Client: The target is a helicase from Campylobacterales, possibly just one domain of it.

Target sequence: MQKELEIKDNKISIETKREIAKIGMSTSLLLTAGSALFLKNKTAKTIHITAGVALVGFSIWHASLYPKKS

Starting minibinder: PLSPKTLLKIPEAEFAVVLVKVTKPITKKVIEEVLKDGGGDDPDDKVAIVFGSVAADVAAEAFAKDAKEEAAEALEEERRRNS

Backbone model:
């Protein structure tokens, strides 16, 4: 995905991208875990599922920011 | 003396550990309550709720592992620079 590599190289250092991904993961995780305490409410059920999906997305993005050994 | 970057890694690792400690009992309680109440609500909602809670538990452990590895790496770099 050449456009994705260009975007990563274009604007912001890799350290900044890692920090943003960590913030996104932390926020999504808090929403997912916190909403789990209120699952009787329909809105909290929706938040829990949506935040869980977002958490997976941020986790994948965070993993892509760490280079493999080579 | 530690650099500001290294100092920021330590609180992130501690935060990640707290998230794991909070998430695991919440996940267990959610799964148990859903299984106990197994005849009352939509089965699809139960599956989605359990999936979200399990995903949070797995992600919290992965995040804590990565945060600890980053803090350790930052401390090793500080040691090499200062020695």

Consultant: All structures and outcomes here come from computation, and none from experiment.

Client: The first variant has V30L and E70Y. Binder V30 rests against target A36 and L39, while E70 forms a salt bridge with target K22 and a hydrogen bond with target Y66. Do these mutations leave predicted binding unchanged?

Consultant: No, it goes down, so the starting design remains the reference, the best so far. No reliable pose emerges, but tyrosine lacks the charge that pairs with target K22, which may contribute.

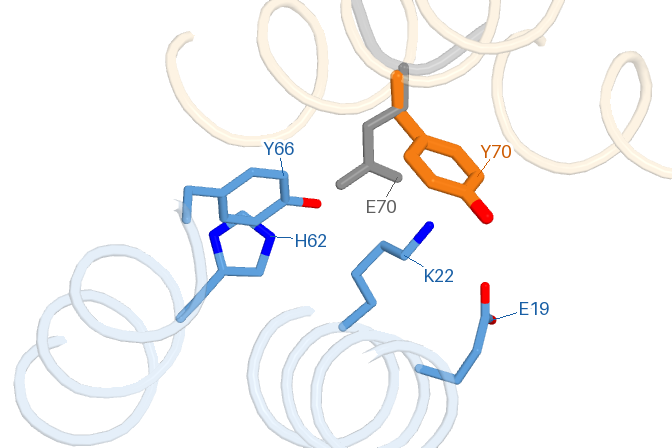
E70Y is overlaid on the earlier pose, with the old side chain gray, the new one orange, and target E19, K22, H62 and Y66 blue. The close-ups each come from a single predicted structure, whose polar contacts are dashed; some don't hold up in repeat predictions, and the text doesn't count them.

Client: Binder E12 pairs with target K22 near the like-charged target E19, and binder G52 grazes target T32 and H48. Are E12H and G52Q deleterious to binding?

Consultant: Yes, they are predicted to be, and the binder's placement becomes uncertain. Losing the salt bridge or crowding a long glutamine into the interface could explain it.

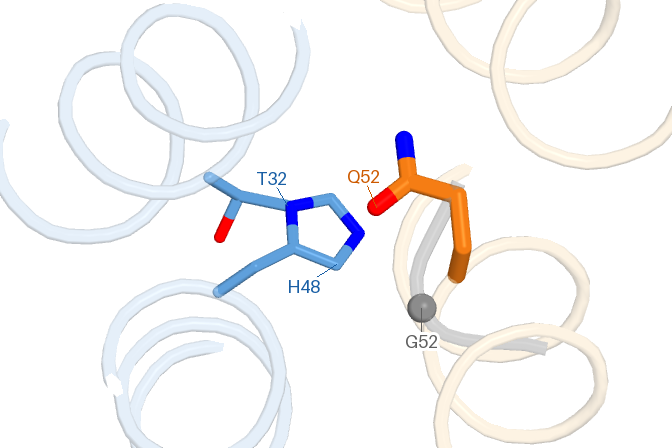
G52Q is shown with target T32 and H48.

Client: In the binder's second helix, F63 lies against target K22 and M25, and D66 against target H62. Would F63L with D66Q make the binder better?

Consultant: Probably, yes, by the predictions, and this becomes the reference. L63 keeps target M25, and Q66 keeps target H62. A smaller hydrophobic residue and a neutral amide may fit more comfortably, though the contacts show no clear cause.

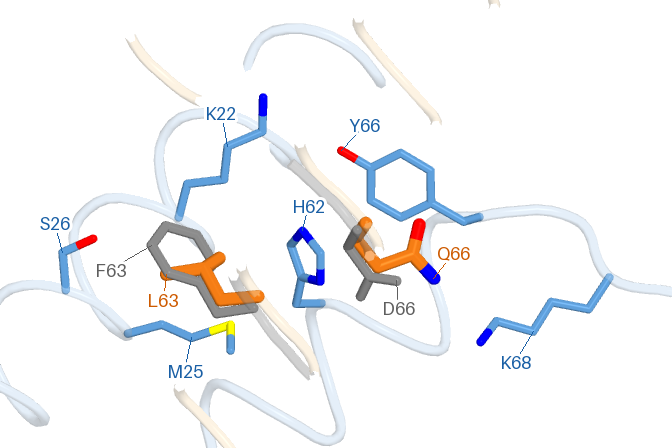
F63L and D66Q are shown with target K22, M25, S26, H62, Y66 and K68.

Client: In the first helix, binder K5 now only brushes target E15, while E12 still pairs with target K22. Might the K5R, E12D variant be expected to bind more poorly?

Consultant: Yes, poorer binding is expected, with no dependable pose. Both charges are preserved, so geometry may matter: the shorter aspartate might reach target K22 less easily.

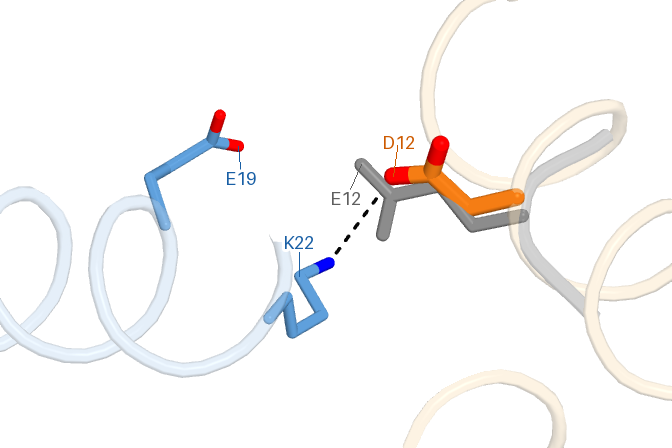
E12D is shown with target E19 and K22.

Client: Binder V30 touches target A36 and L39, and A59 touches target L55. Do V30I and A59N leave binding unchanged?

Consultant: No, predicted binding goes down. The new contacts are uncertain, but both side chains grow, and a polar asparagine may be a poor neighbour for target L55.

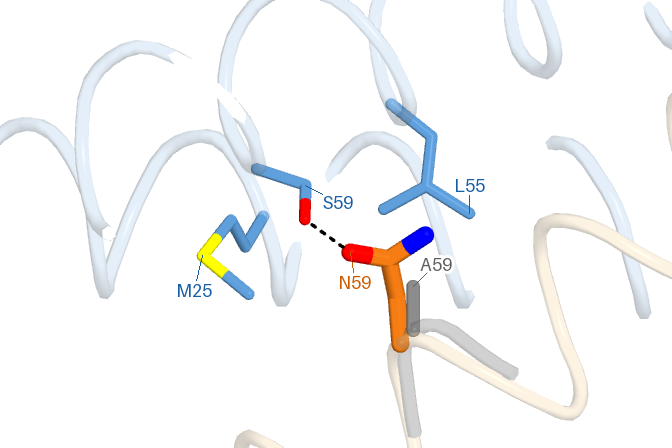
A59N is shown with target M25, L55 and S59.

Client: Binder D45 forms a salt bridge with target K45, and A67 has no lasting target contact. Is D45E with A67S deleterious?

Consultant: No, it is predicted to be advantageous, and both mutations carry forward. E45 keeps the bridge and also packs against target K45, while S67 stays out of contact. Elsewhere, binder L19 gains contact with target S26. Glutamate's extra carbon plausibly lets it lie along the lysine, although its effect is not isolated.

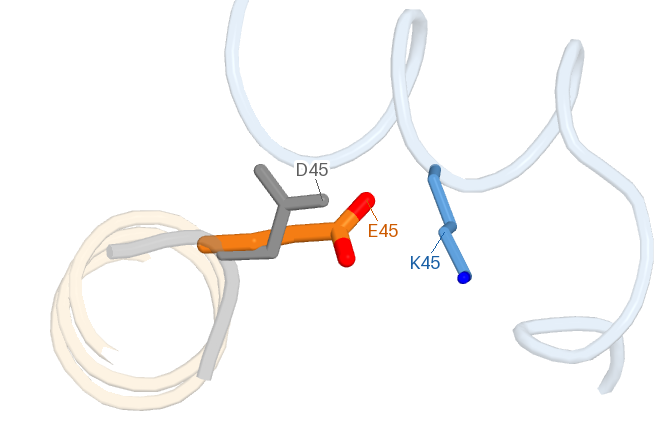
D45E is shown with target K45.

Client: Binder K9 now pairs with target E19, and E12 with target K22, each also near a like charge. Would K9L and E12L make the binder better?

Consultant: Probably not; the prediction looks far worse and gives no trustworthy pose. The leucines remove the repulsions but also both salt bridges, probably leaving greasy side chains facing a charged patch.

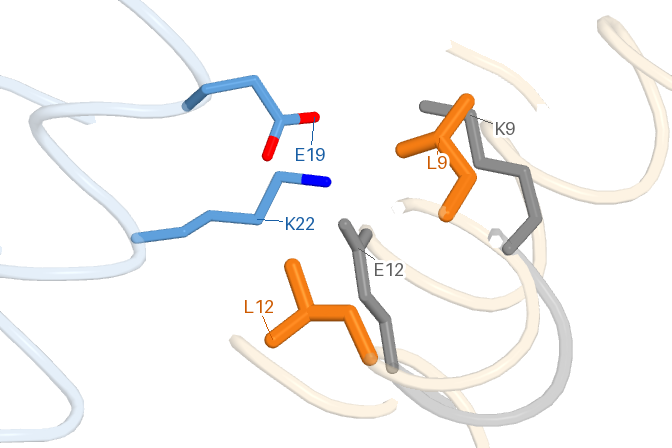
K9L and E12L are shown with target E19 and K22.

Client: Next come V30D, I49L, G52W and A55F. Binder V30 and I49 touch target L39, and I49 also packs against target H48, with a backbone hydrogen bond. Binder G52 skims target T32, H48 and G52, and A55 skims target L55 and V56. Might this variant bind more poorly?

Consultant: Yes, much poorer binding is expected, and the complex cannot be modelled confidently. Large aromatic rings may not fit where the helices come close, and aspartate puts a charge beside a leucine.

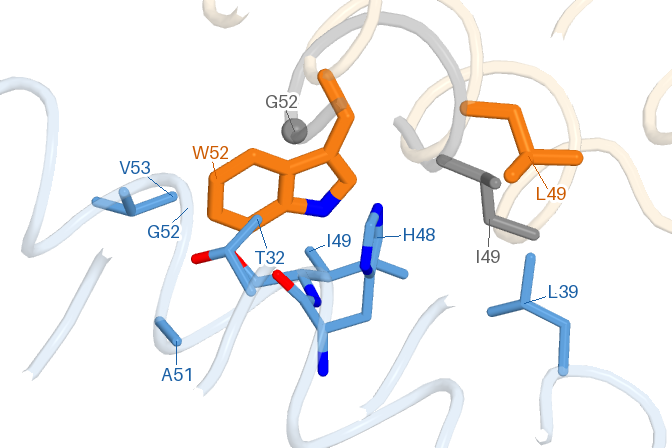
I49L and G52W are overlaid on the earlier pose, near target T32, L39, H48, I49 and G52.

Client: Binder L63 contacts target K22 and M25, K65 sits near the like-charged target K68, E69 has no steady partner, and E70 holds target K22 and Y66. Do L63V, K65Q, E69R and E70R leave binding unchanged?

Consultant: No, predicted binding falls sharply, without a reliable pose. Reversing the charge at position 70 likely turns attraction to target K22 into repulsion, and valine may be too short for target M25.

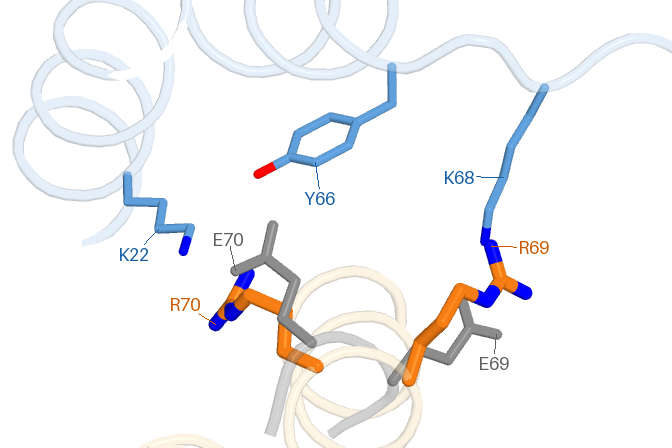
E70R and E69R are overlaid on the earlier pose, near target K22, Y66 and K68.

Client: With binder E12 paired to target K22 and A59 against target L55, are E12R and A59F deleterious?

Consultant: Yes, strongly so in the prediction, which leaves the pose unresolved. Arginine cannot keep that salt bridge, and phenylalanine may overfill a space suited to alanine.

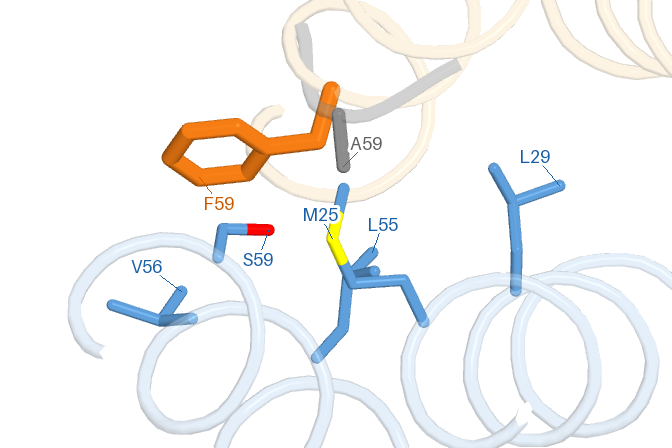
A59F is shown with target M25, L29, L55, V56 and S59.

Client: Binder L2, in a loop, has no steady target contact, nor do helical V17 and D57. Binder G52 lightly touches target T32, H48 and G52. Would L2P, V17K, G52T and D57Q make the binder better?

Consultant: Probably, yes. Predicted binding improves, and all four enter the reference. T52 hydrogen-bonds to target H48 and packs against target I49 and G52, while the other three remain out of contact. Threonine may fill a gap too small for glutamine or tryptophan, but the accompanying mutations could also contribute.

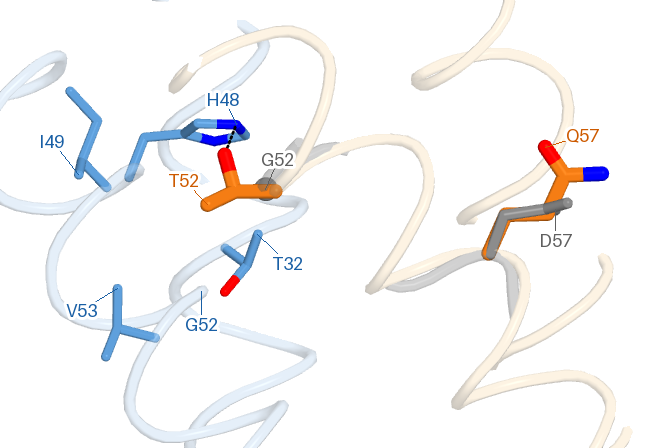
G52T and D57Q are shown with target T32, H48, I49, G52 and V53.

Client: Binder E12 still bridges to target K22, and L63 lies against target K22 and M25. Might E12R with L63H be expected to bind more poorly?

Consultant: Yes, far poorer binding is expected, despite new contacts. R12 pairs with target E19, and H63 keeps the packing and adds a hydrogen bond to target S26. However, the bridge from position 12 to target K22 goes, as do binder K9's bridge to target E19 and binder I49's backbone bond to target H48. The new interactions apparently fail to repay those losses.

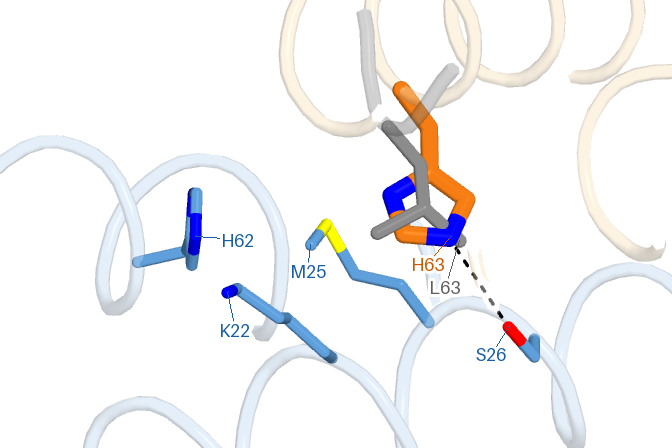
L63H is shown with target K22, M25, S26 and H62.

Client: T52G and L63F restore two starting residues. Binder T52 engages target H48, I49 and G52, and L63 meets target K22 and M25. Does the pair leave binding unchanged?

Consultant: No, computed binding goes down. Glycine only grazes target T32 and H48, although binder S53 gains a backbone bond to that histidine. F63 touches the same residues as leucine, so losing threonine's contacts is the more visible explanation, though not a proven one.

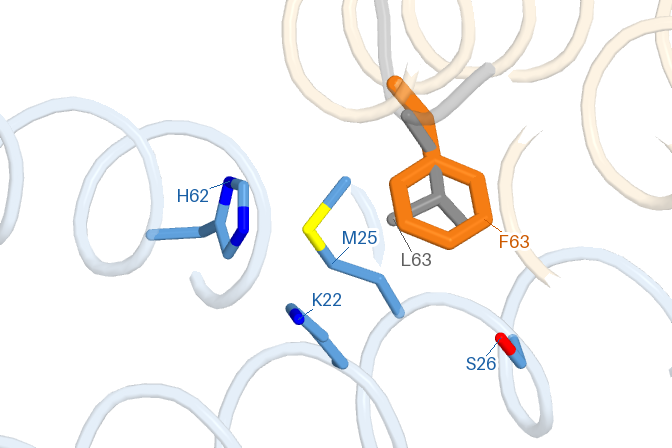
L63F is shown with target K22, M25, S26 and H62.

Client: Binder K9 pairs with target E19 but sits near the positive target K22, and S53 hydrogen-bonds to target H48. Are K9H and S53A deleterious?

Consultant: No, they are predicted to be advantageous, and both are kept. H9 and A53 make only faint contact with those residues. Binder T52 trades its hydrogen bond to target H48 for packing, and binder A48 and I49 lose contact with target I49. Less repulsion from target K22 may help, but the contacts do not readily explain the gain.

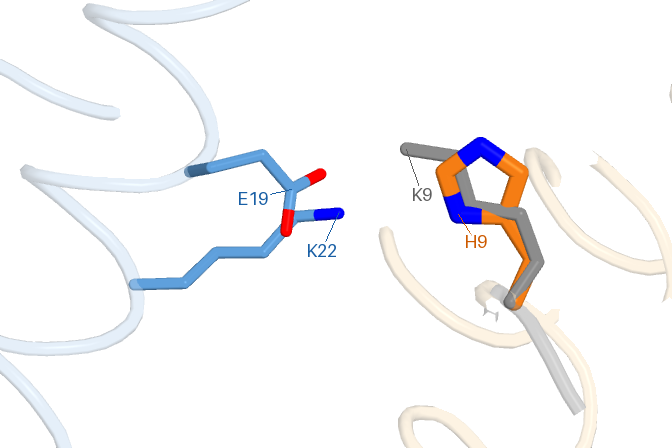
K9H is shown with target E19 and K22.

Client: Binder P43 has no steady partner, A53 brushes target H48, A55 brushes target L55 and V56, and Q66 rests on target H62 and Y66. Would P43D, A53I, A55G and Q66D make the binder better?

Consultant: Probably not; the prediction looks worse. I53 packs against target H48 and D66 hydrogen-bonds to target H62, while D43 and G55 make no steady contact. However, position 66 loses target Y66, and binder D41 loses a salt bridge to target K45. Those losses may outweigh the gains, and glycine may also loosen the helix.

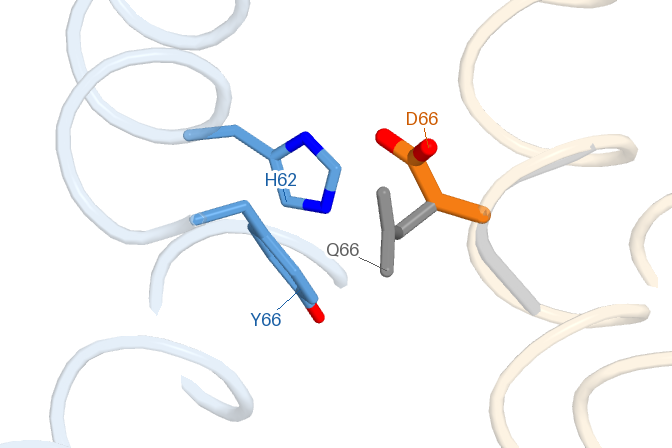
Q66D is shown with target H62 and Y66.

Client: In the first helix, binder H9 skims target E19 and K22, while P11, V22 and P25 lack steady contacts. Might the H9F, P11L, V22I, P25V variant bind more poorly?

Consultant: No, it is expected to bind better and becomes the reference. F9 skims the same pair, I22 just reaches target A33, and L11 and V25 have no steady partner. The contacts explain little; replacing two prolines may stabilize the helix.

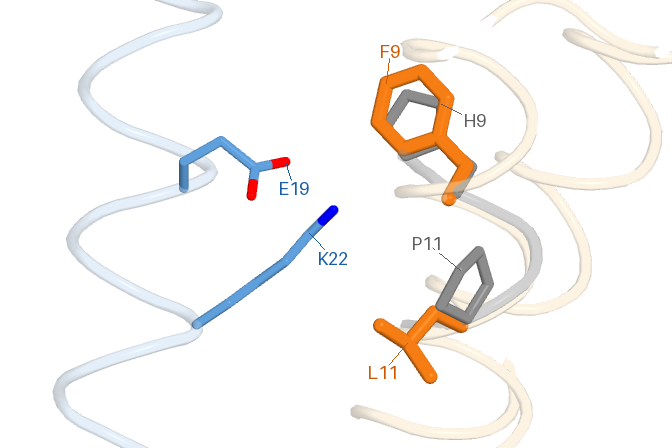
H9F and P11L are shown with target E19 and K22.

Client: Which design is best overall?

Consultant: That last variant, which has a confidently modelled interface and is predicted to bind far better than the start. It carries L2P, K9F, P11L, V17K, V22I, P25V, D45E, G52T, S53A, D57Q, F63L, D66Q and A67S.

Final sequence: PPSPKTLLFILEAEFAKVLVKITKVITKKVIEEVLKDGGGDDPDEKVAIVFTAVAAQVAAEALAKQSKEEAAEALEEERRRNS

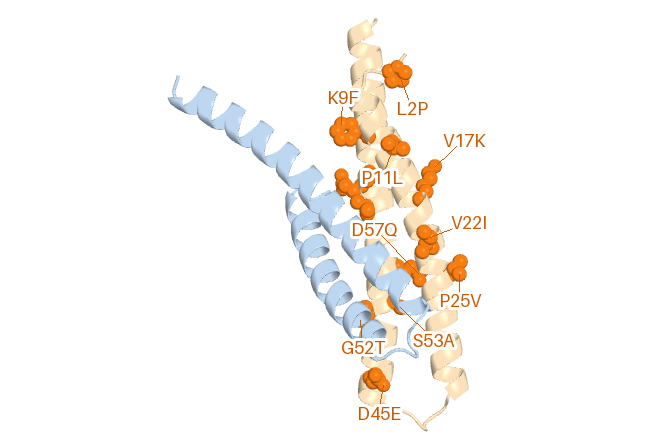
The whole final complex shows the target in pale blue and the binder in pale orange, with side chains that differ from the start as orange spheres.

Client: What does this target want from a binder?

Consultant: The predictions favor a hydrophobic face flanked by glutamates. Binder E12 and E70 pair with target K22, E70 also bonds to target Y66, and E45 pairs with target K45. For packing, they favor aliphatic side chains: binder L19 against target S26 and L30, I26 against A33 and L37, I49 against L39 and H48, and L63 against M25. Neutral binder Q66 suits target H62 and Y66.

Where the helices come close, they favor compact residues: binder T52 against target H48 and I49, and alanines 56, 59 and 60 against target T32, L55 and L29, respectively. A first helix without prolines at 11 and 25 may also help.

They disfavor variants that replace binder E12, E70 or V30, enlarge A59, or put a long or bulky residue at position 52. Because every variant combines mutations, these preferences at single positions remain inferences.